# Exploring a minibinder for an S-adenosyl methyltransferase

The surface in play is a largely hydrophobic patch of helices and loops, dotted with charges, on an S-adenosyl methyltransferase from Actinomycetes. A 94-residue minibinder covers it with three helices. All structures and binding outcomes here are computed, not measured.

Target: MWNYWVGGKDYYEIDKQVGDQVAAAYPGVGDVARHSRAALGRVVRHLAEAEGVRQFLDVGTGLPTHDNTHEVAQRIAPETRVVYVDNDPLVLVHARALLVGRPEGRTDYVECDVRDPERILAEAARTLDFAAPVGLIMFGIMGNVVDDAEATAIVRRLVDALAPGSFLALNDGTGSVDRKAREEAVKIAVEQGSTPYVDRSPEELAGFFEGLELLEPGIVPTSRWRPDPSPFGPPPEVDAACGVGRKP

Starting binder: GKREALKKILAKFQALDKALAKSVKQAIKNGAKLKKIMAFHDMFYVSTELVERMEEVLEKGLEVTQEFLDALIEVYTYIVKRRAKVLAMSDSNN

Co-folded model of the target and the binder:
């Protein structure tokens, strides 16, 4: 779903037809998905290269695609450990089949709901050492936690478990239109059997970073979090925001 | 041997991949809810990726391990069950 908008090299007619269905229901989602995946790569590269992070906990990024967290991080430092967390059994069985036979058993998948941070931490501890810095990646997942108090509690619990020098990287939909109209659209999607997703303003997203030191440029449109240089000027904004915070 | 087993698993996945492609197209034509369409498409994506991986292993003469075969069988079995469940879902748009 998100994967086919982020620029796999192969275009498939079926993938286009499905993408058109999603875009009709959620205009602009393709741009958000594409820029969110690109930003994930830039964030992971920065944390691995510039900050020396050698462990990542990646919550809810979905089916493996191009330039996954472990691929980016392990290309820079092959010893890097990555734990993916997802509650979809399809993601897990697929990942196991793709990871079989790799020379380093440093990438693992944990079947767990984002709403159960205690289990996430317990399962991840089999691969990660929480006494050393961890890059906590939460891209495109917190909108599925509709209740703001619950969302805040989840993020705070995960961050509380991290060692000083760890990072939180978070990216979610912000929406640029009437919030009431968007709330009604989410309600309709739920009634039609879709998973609910809540956009949050950059100010609301900033609440997840309480107690952390935001890296420059702070919380910005996802396309504009430390973009690669371009002769065509700054990238267009998208309806998502990204921030990265250091735990002191 | 294990290479012959892989060729048999590949054939099963190719048939499943084709069935999944049809399921996606039919769900779109029927006006099914987005959830149902996406469920078929996610399974289709996985089956296509694994077909490509198995073709690569065979073409390049890479080692076929029992661990790889066992993982592929697990995925195949899971997708067959999940597809059956999704097919049984009513189209609430109807």
């Amino acid at each position: 779903m998100w994967n086919y908008w982020v620029g796999g090299k192969d275009y498939y007619e079926i993938d286009k037809q499905v993408g058109d269905q999603v875009a009709a229901a959620y205009p602009g989602v393709g741009d958000v998905a594409r820029h969110s995946r690109a930003a994930l790569g830039r964030v992971v590269r920065h944390l691995a290269e510039a900050e020396g992070v050698r462990q990542f906990l990646d919550v809810g990024t979905g089916l493996p695609t191009h330039d996954n967290t472990h691929e980016v991080a392990q290309r820079i430092a092959p010893e890097t450990r990555v734990v993916y967390v997802d509650n979809d059994p399809l993601v897990l069985v697929h990942a196991r089949a793709l990871l079989v036979g790799r020379p380093e058993g440093r990438t693992d998948y944990v079947e767990c709901d984002v709403r159960d941070p205690e289990r996430i931490l317990a399962e991840a501890a089999r691969t990660l050492d929480f006494a050393a810095p961890v890059g906590l990646i939460m891209f495109g997942i917190m909108g599925n936690v509709v209740d703001d108090a619950e969302a805040t509690a989840i993020v705070r619990r995960l961050v509380d478990a991290l060692a000083p020098g760890s990072f939180l990287a978070l990216n979610d939909g912000t929406g640029s239109v009437d919030r009431k109209a968007r709330e009604e659209a989410v309600k309709i999607a739920v009634e039609q059997g879709s998973t609910p997703y809540v956009d949050r303003s950059p100010e609301e997203l900033a609440g997840f970073f309480e107690g952390l030191e935001l890296l420059e440029p702070g919380i910005v449109p996802t396309s504009r979090w430390r973009p690669d240089p371009s002769p065509f000027g700054p990238p267009p904004e998208v309806d998502a925001a990204c921030g990265v915070g250091r735990k002191p | 041997g294990k290479r012959e087993a892989l060729k048999k698993i590949l054939a099963k996945f190719q048939a499943l991949d084709k069935a999944l492609a049809k399921s996606v197209k039919q769900a779109i034509k029927n006006g099914a809810k987005l959830k149902k369409i996406m469920a078929f498409h996610d399974m289709f994506y996985v089956s296509t990726e694994l077909v490509e991986r198995m073709e690569e292993v065979l073409e390049k003469g890479l080692e076929v391990t029992q661990e790889f075969l066992d993982a592929l069988i697990e995925v195949y079995t899971y997708i067959v069950k999940r597809r059956a469940k999704v097919l049984a879902m009513s189209d609430s748009n109807n």

The binder's first and second helices cover the target's Ile14 to Val22, while its second and third cover Leu90 to Leu98. Each variant builds on the running best, initially the starting binder, and every replacement is in the binder.

## 1. p.Val24Leu and p.Glu49Ala

Val24 rests on the target's Ile14, and Glu49 grazes its His94. The way I read the prediction, this pair is a loss for binding.

Leu24 also reaches the target's Val18, and Ala49 still grazes His94, but the binder's Ile28 leaves the target's Gln17 and Gln21. The larger leucine may nudge the first helix away, though neither replacement is tested alone.

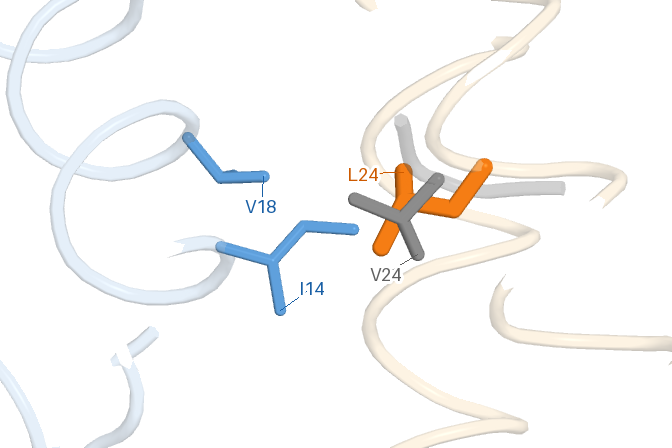
At p.Val24Leu, the old side chain is gray, the new one orange, and the target's Ile14 and Val18 blue. Only one of the repeated predictions is pictured each time, with dashes for its possible hydrogen bonds; the description keeps to bonds found in a majority of the models.

## 2. p.Glu49Tyr and p.Arg82Glu

Glu49 skims the target's His94, while Arg82 forms a salt bridge with its Asp88 and leans on Leu90. This variant is predicted to bind less avidly than the running best.

Tyr49 settles against the target's His94 and Leu98, but Glu82 has no lasting partner. Placing a negative charge near Asp88 is a plausible cost, although the tyrosine could contribute.

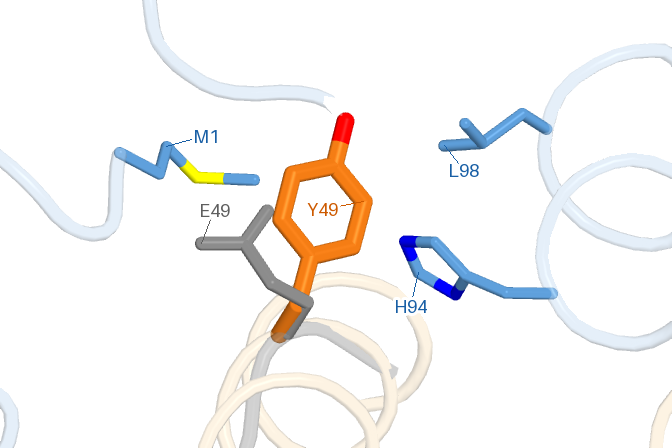
Replacement p.Glu49Tyr is shown with the target's Met1, His94 and Leu98.

## 3. p.Gln14Glu

Gln14, in the first helix, makes no consistent target contact. Predicted binding after the replacement: unchanged, tentatively. Glu14 finds no partner either, so its charge probably matters little here.

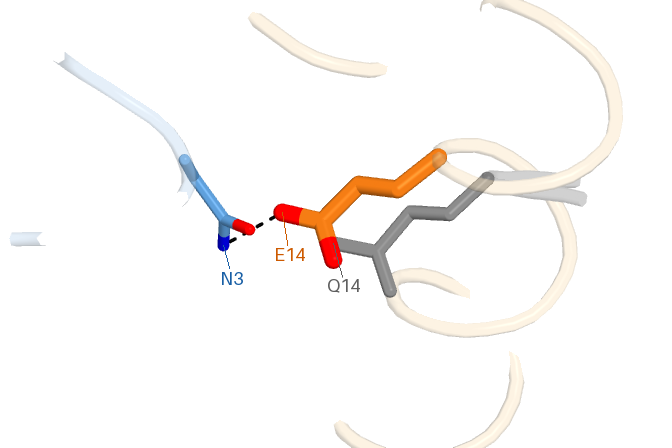
Replacement p.Gln14Glu is shown with the target's Asn3.

## 4. p.Val75Tyr

Val75, in the third helix, sits against the target's Val93. Flagging this one as probably looser than the running best, by prediction.

Tyr75 adds the target's Leu90, and the binder's Arg53 and Phe68 engage Val100. However, binder Ala71 loses target Ala97, and binder Glu74 stops packing against Val93. The ring may be too bulky for this snug spot.

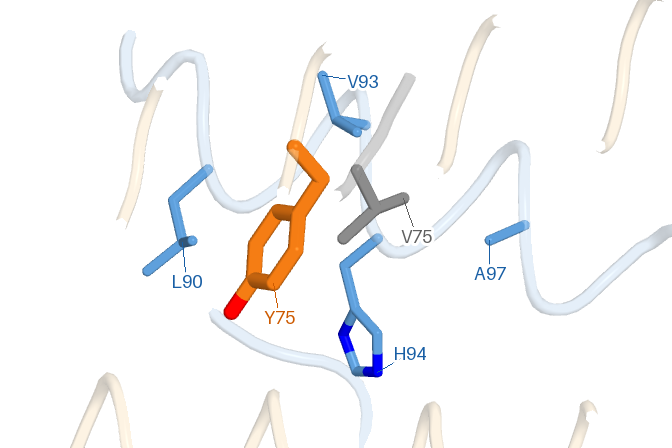
Replacement p.Val75Tyr is shown with the target's Leu90, Val93, His94 and Ala97.

## 5. p.Ser92Gln

Ser92 lies in the binder's tail, with no stable hold on the target. Computed affinity stands level with that of the running best.

Gln92 stays unengaged, which likely explains the tie. A new hydrogen bond from binder His41 to the target's Met1 backbone brings no evident benefit.

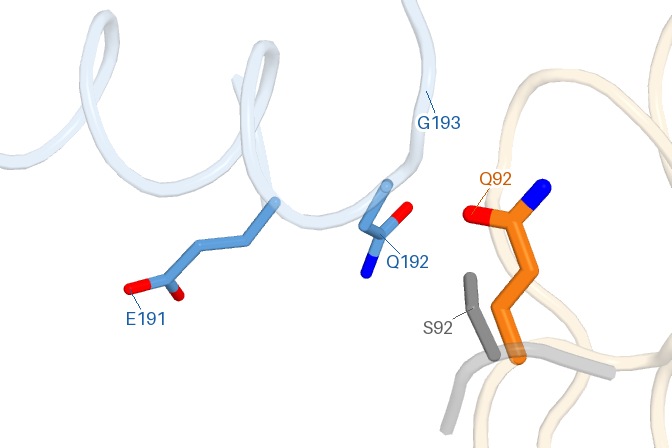
Replacement p.Ser92Gln is shown with the target's Glu191, Gln192 and Gly193.

## 6. p.Ser90Pro

Ser90 is another tail residue without a regular target partner. In the model, proline presumably leaves the binder on par with the running best. Pro90 also stays clear, and stiffening the backbone here seems harmless.

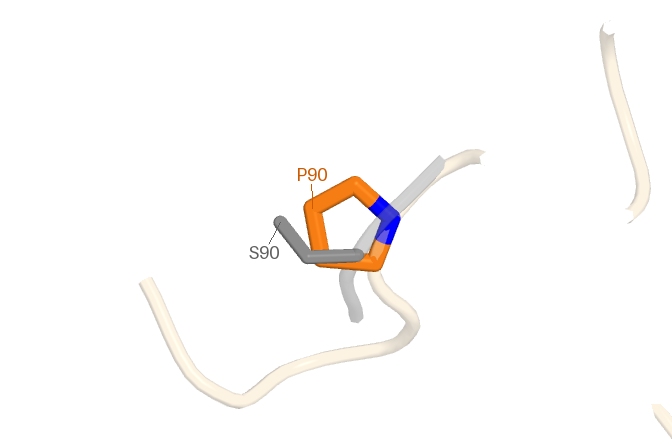
Replacement p.Ser90Pro is shown with no target residue near enough to draw.

## 7. p.Lys33Ala

Lys33, in a binder loop, hydrogen bonds to the target's Glu191 backbone and lies against Gln192. As I see the prediction, this is a non-event for binding.

Ala33 gives up both interactions. Exposed lysines are flexible and well solvated, so these contacts may have been worth little.

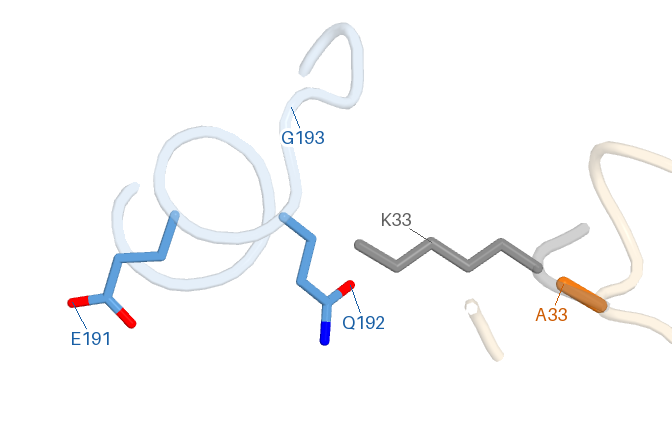
Replacement p.Lys33Ala is shown with the target's Glu191, Gln192 and Gly193.

## 8. p.Met38Glu, p.Glu67Ala, p.Phe68Tyr and p.Tyr78Leu

Met38 touches the target's Met1 and Val18, Glu67 meets Val100, Phe68 brushes Ala97 and Val100, and Tyr78 covers Pro89, Leu90 and Val93. The variant is expected to bind about as well as the running best.

Glu38 and Ala67 only skim the target, Tyr68 rests on Val100, and Leu78 keeps the tyrosine's partners. Hydrophobic coverage may be enough at 78, though gains and losses could be cancelling.

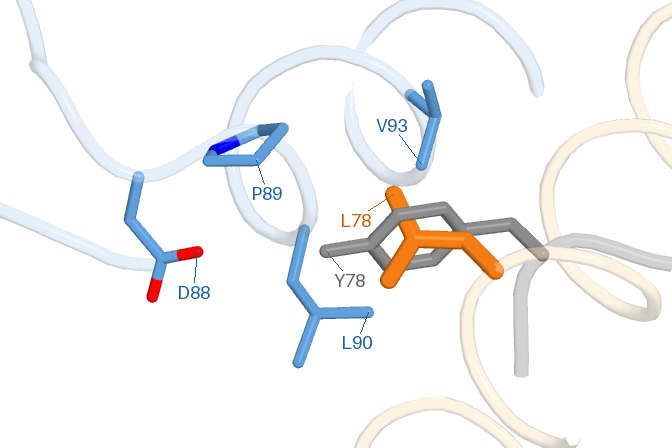
Replacement p.Tyr78Leu is shown with the target's Asp88, Pro89, Leu90 and Val93.

## 9. p.Lys25Arg, p.Leu34Ile, p.Tyr45Leu and p.Leu50Phe

Lys25 meets the target's Ile14, Leu34 its Gln21, Val22 and Tyr26, and Leu50 its His94, Ala97 and Leu98. Tyr45 lies on the target's Leu63 and hydrogen bonds to the Pro64 backbone. Modelled binding: unchanged, tentatively.

Arg25 and Phe50 keep the same partners. On the target, Ile34 trades Tyr26 for Ala25, and Leu45 shifts to Tyr11, losing the hydrogen bond. Broadly similar chemistry probably preserves the fit.

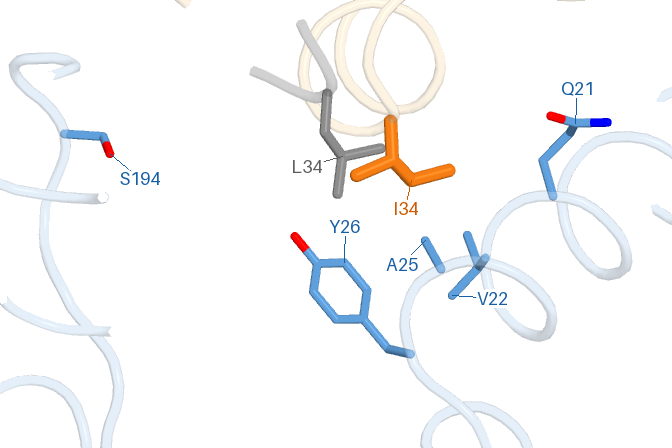
Replacement p.Leu34Ile is shown with the target's Gln21, Val22, Ala25 and Tyr26.

## 10. p.Lys35Arg, p.Tyr45Trp, p.Glu67Gln and p.Tyr78Leu

Lys35 touches the target's Gly193, Tyr45 its Leu63 and Pro64, Glu67 its Val100, and Tyr78 its Pro89, Leu90 and Val93. Flagging this set as probably indistinguishable from the running best in predicted binding.

Arg35 and Leu78 retain their contacts, while Gln67 only brushes Val100. Trp45 spans the target's Tyr11 and Leu63 without the hydrogen bond, again suggesting that bond is dispensable.

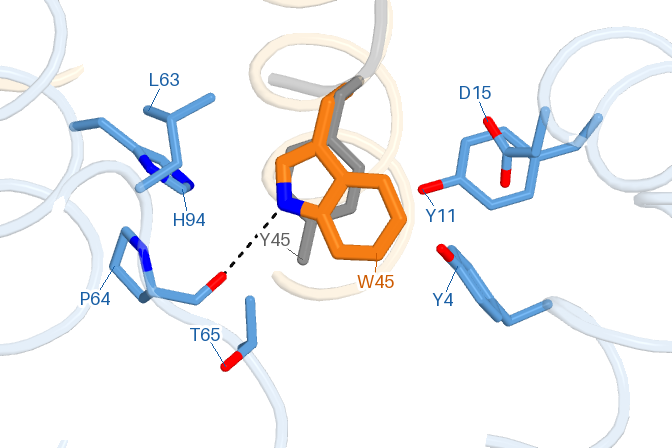
Replacement p.Tyr45Trp is shown with the target's Tyr11, Leu63 and Pro64.

## 11. p.Lys33Leu, p.Glu49Ser, p.Phe68Ser and p.Arg82Gln

Lys33 engages the target's Glu191 and Gln192, Glu49 grazes His94, Phe68 brushes Ala97 and Val100, and Arg82 holds Asp88 and Leu90. Predicted affinity stands above that of the running best, and all four replacements carry forward.

Leu33 lies against the target's Gln192, and neighboring binder Leu34 gains packing and a backbone hydrogen bond there. Ser49 hydrogen bonds to the target's His94, Ser68 meets Val100, and binder Arg53 bonds to Val100's backbone. Together these may outweigh the contacts lost with Gln82, but no single replacement can claim the credit.

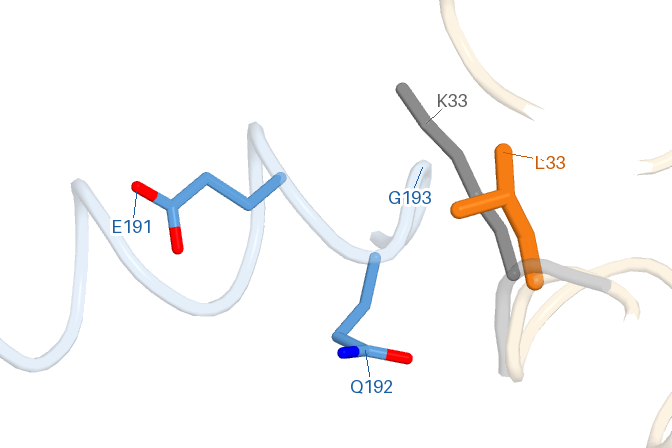
Replacement p.Lys33Leu is shown with the target's Glu191, Gln192 and Gly193.

## 12. p.Ala21Trp, p.Thr48Leu, p.Arg53Phe and p.Leu62Ser

Ala21 lightly touches the target's Ile14, Thr48 its Asn3 and Tyr11, and Leu62 its Gly101. Arg53 bonds to the target's Val100 backbone and lies against the like-charged Arg102. The modelled variant is presumably inferior to the running best as a binder.

Trp21 reaches the target's Ile14, Leu48 its Trp5 and Tyr11, and Phe53 its Leu98, while Ser62 comes away. The binder's residues 53, 57 and 68 all lose Val100, so the added bulk may unseat that edge.

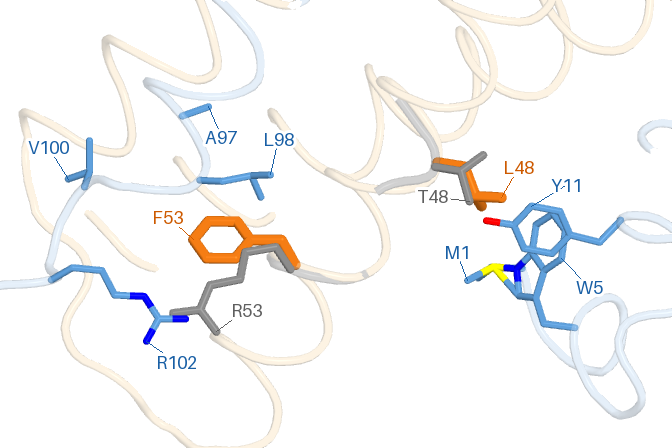
Replacements p.Arg53Phe and p.Thr48Leu are shown with the target's Trp5, Tyr11, Leu98, Val100 and Arg102.

## 13. p.Ser49Asp and p.Gln82Arg

Ser49 hydrogen bonds to the target's His94, and Gln82 has no steady partner. To my eye, the prediction is a gain for binding, and both replacements carry forward.

Asp49 keeps the hydrogen bond and also nestles against His94. Arg82 restores the salt bridge to the target's Asp88 and the contact with Leu90. Both fits make chemical sense, and either could drive the gain.

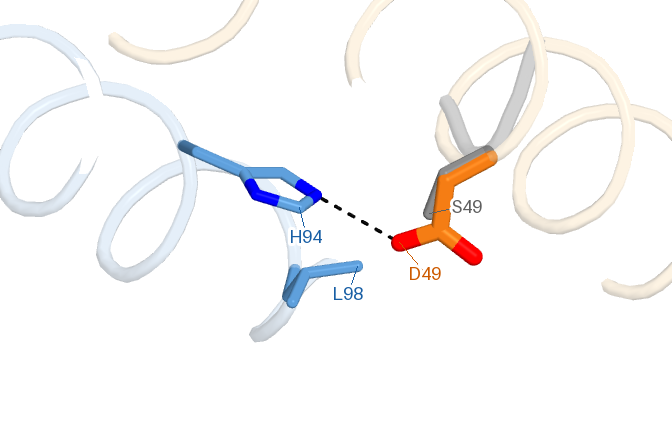
Replacement p.Ser49Asp is shown with the target's His94 and Leu98.

## 14. p.Ser68Phe

Ser68, in the third helix, touches the target's Val100. This variant is predicted to bind more avidly than the running best, and it carries forward.

Phe68 also meets Val100, and binder Glu74 now packs against the target's Val93, though binder Asn93 loses a hydrogen bond to the Glu191 backbone. A hydrophobic ring probably covers valine better than serine does.

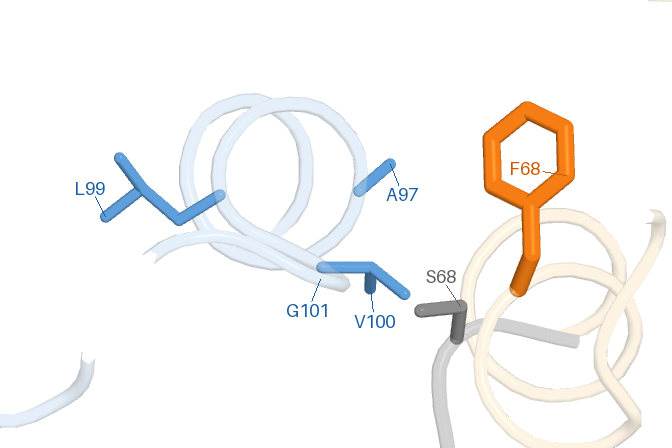
Replacement p.Ser68Phe is shown with the target's Ala97, Leu99, Val100 and Gly101.

## What this target wants

The overall best is variant 14: GKREALKKILAKFQALDKALAKSVKQAIKNGALLKKIMAFHDMFYVSTDLVERMEEVLEKGLEVTQEFLDALIEVYTYIVKRRAKVLAMSDSNN

Its modelled interface is confident, and its predicted binding is far better than the starting binder's. With Phe68 and Arg82 restored, the only net replacements are p.Lys33Leu and p.Glu49Asp.

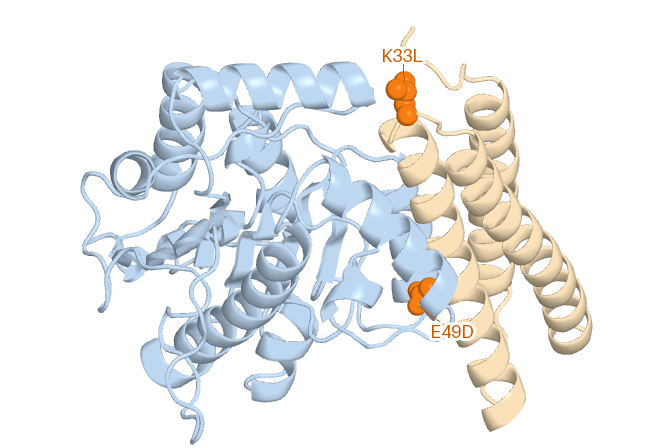
The final complex shows the target in pale blue, the binder in pale orange, and side chains that differ from the start as orange spheres.

The predictions favor a hydrophobic footprint. Binder Val24, Ile37, Met38 and Phe44 cover the target's Ile14 and Val18, while Val46, Val75, Tyr78 and Ile79 cover its Leu90 and Val93. Binder positions 45 and 78 appear to accept other sizable hydrophobic residues, and phenylalanine beats serine at 68.

Around that core, they favor binder Leu33 beside the target's Gln192, a short hydrogen-bonding side chain such as Asp49 facing His94, and positive Arg82 opposite Asp88, although none was changed alone to that residue.

They argue against tyrosine at binder position 75 and, less certainly, against extra bulk at 24, an acid at 82, and replacements that loosen the hold on the target's Val100. The replacements tried at binder positions 14, 90 and 92 make little predicted difference.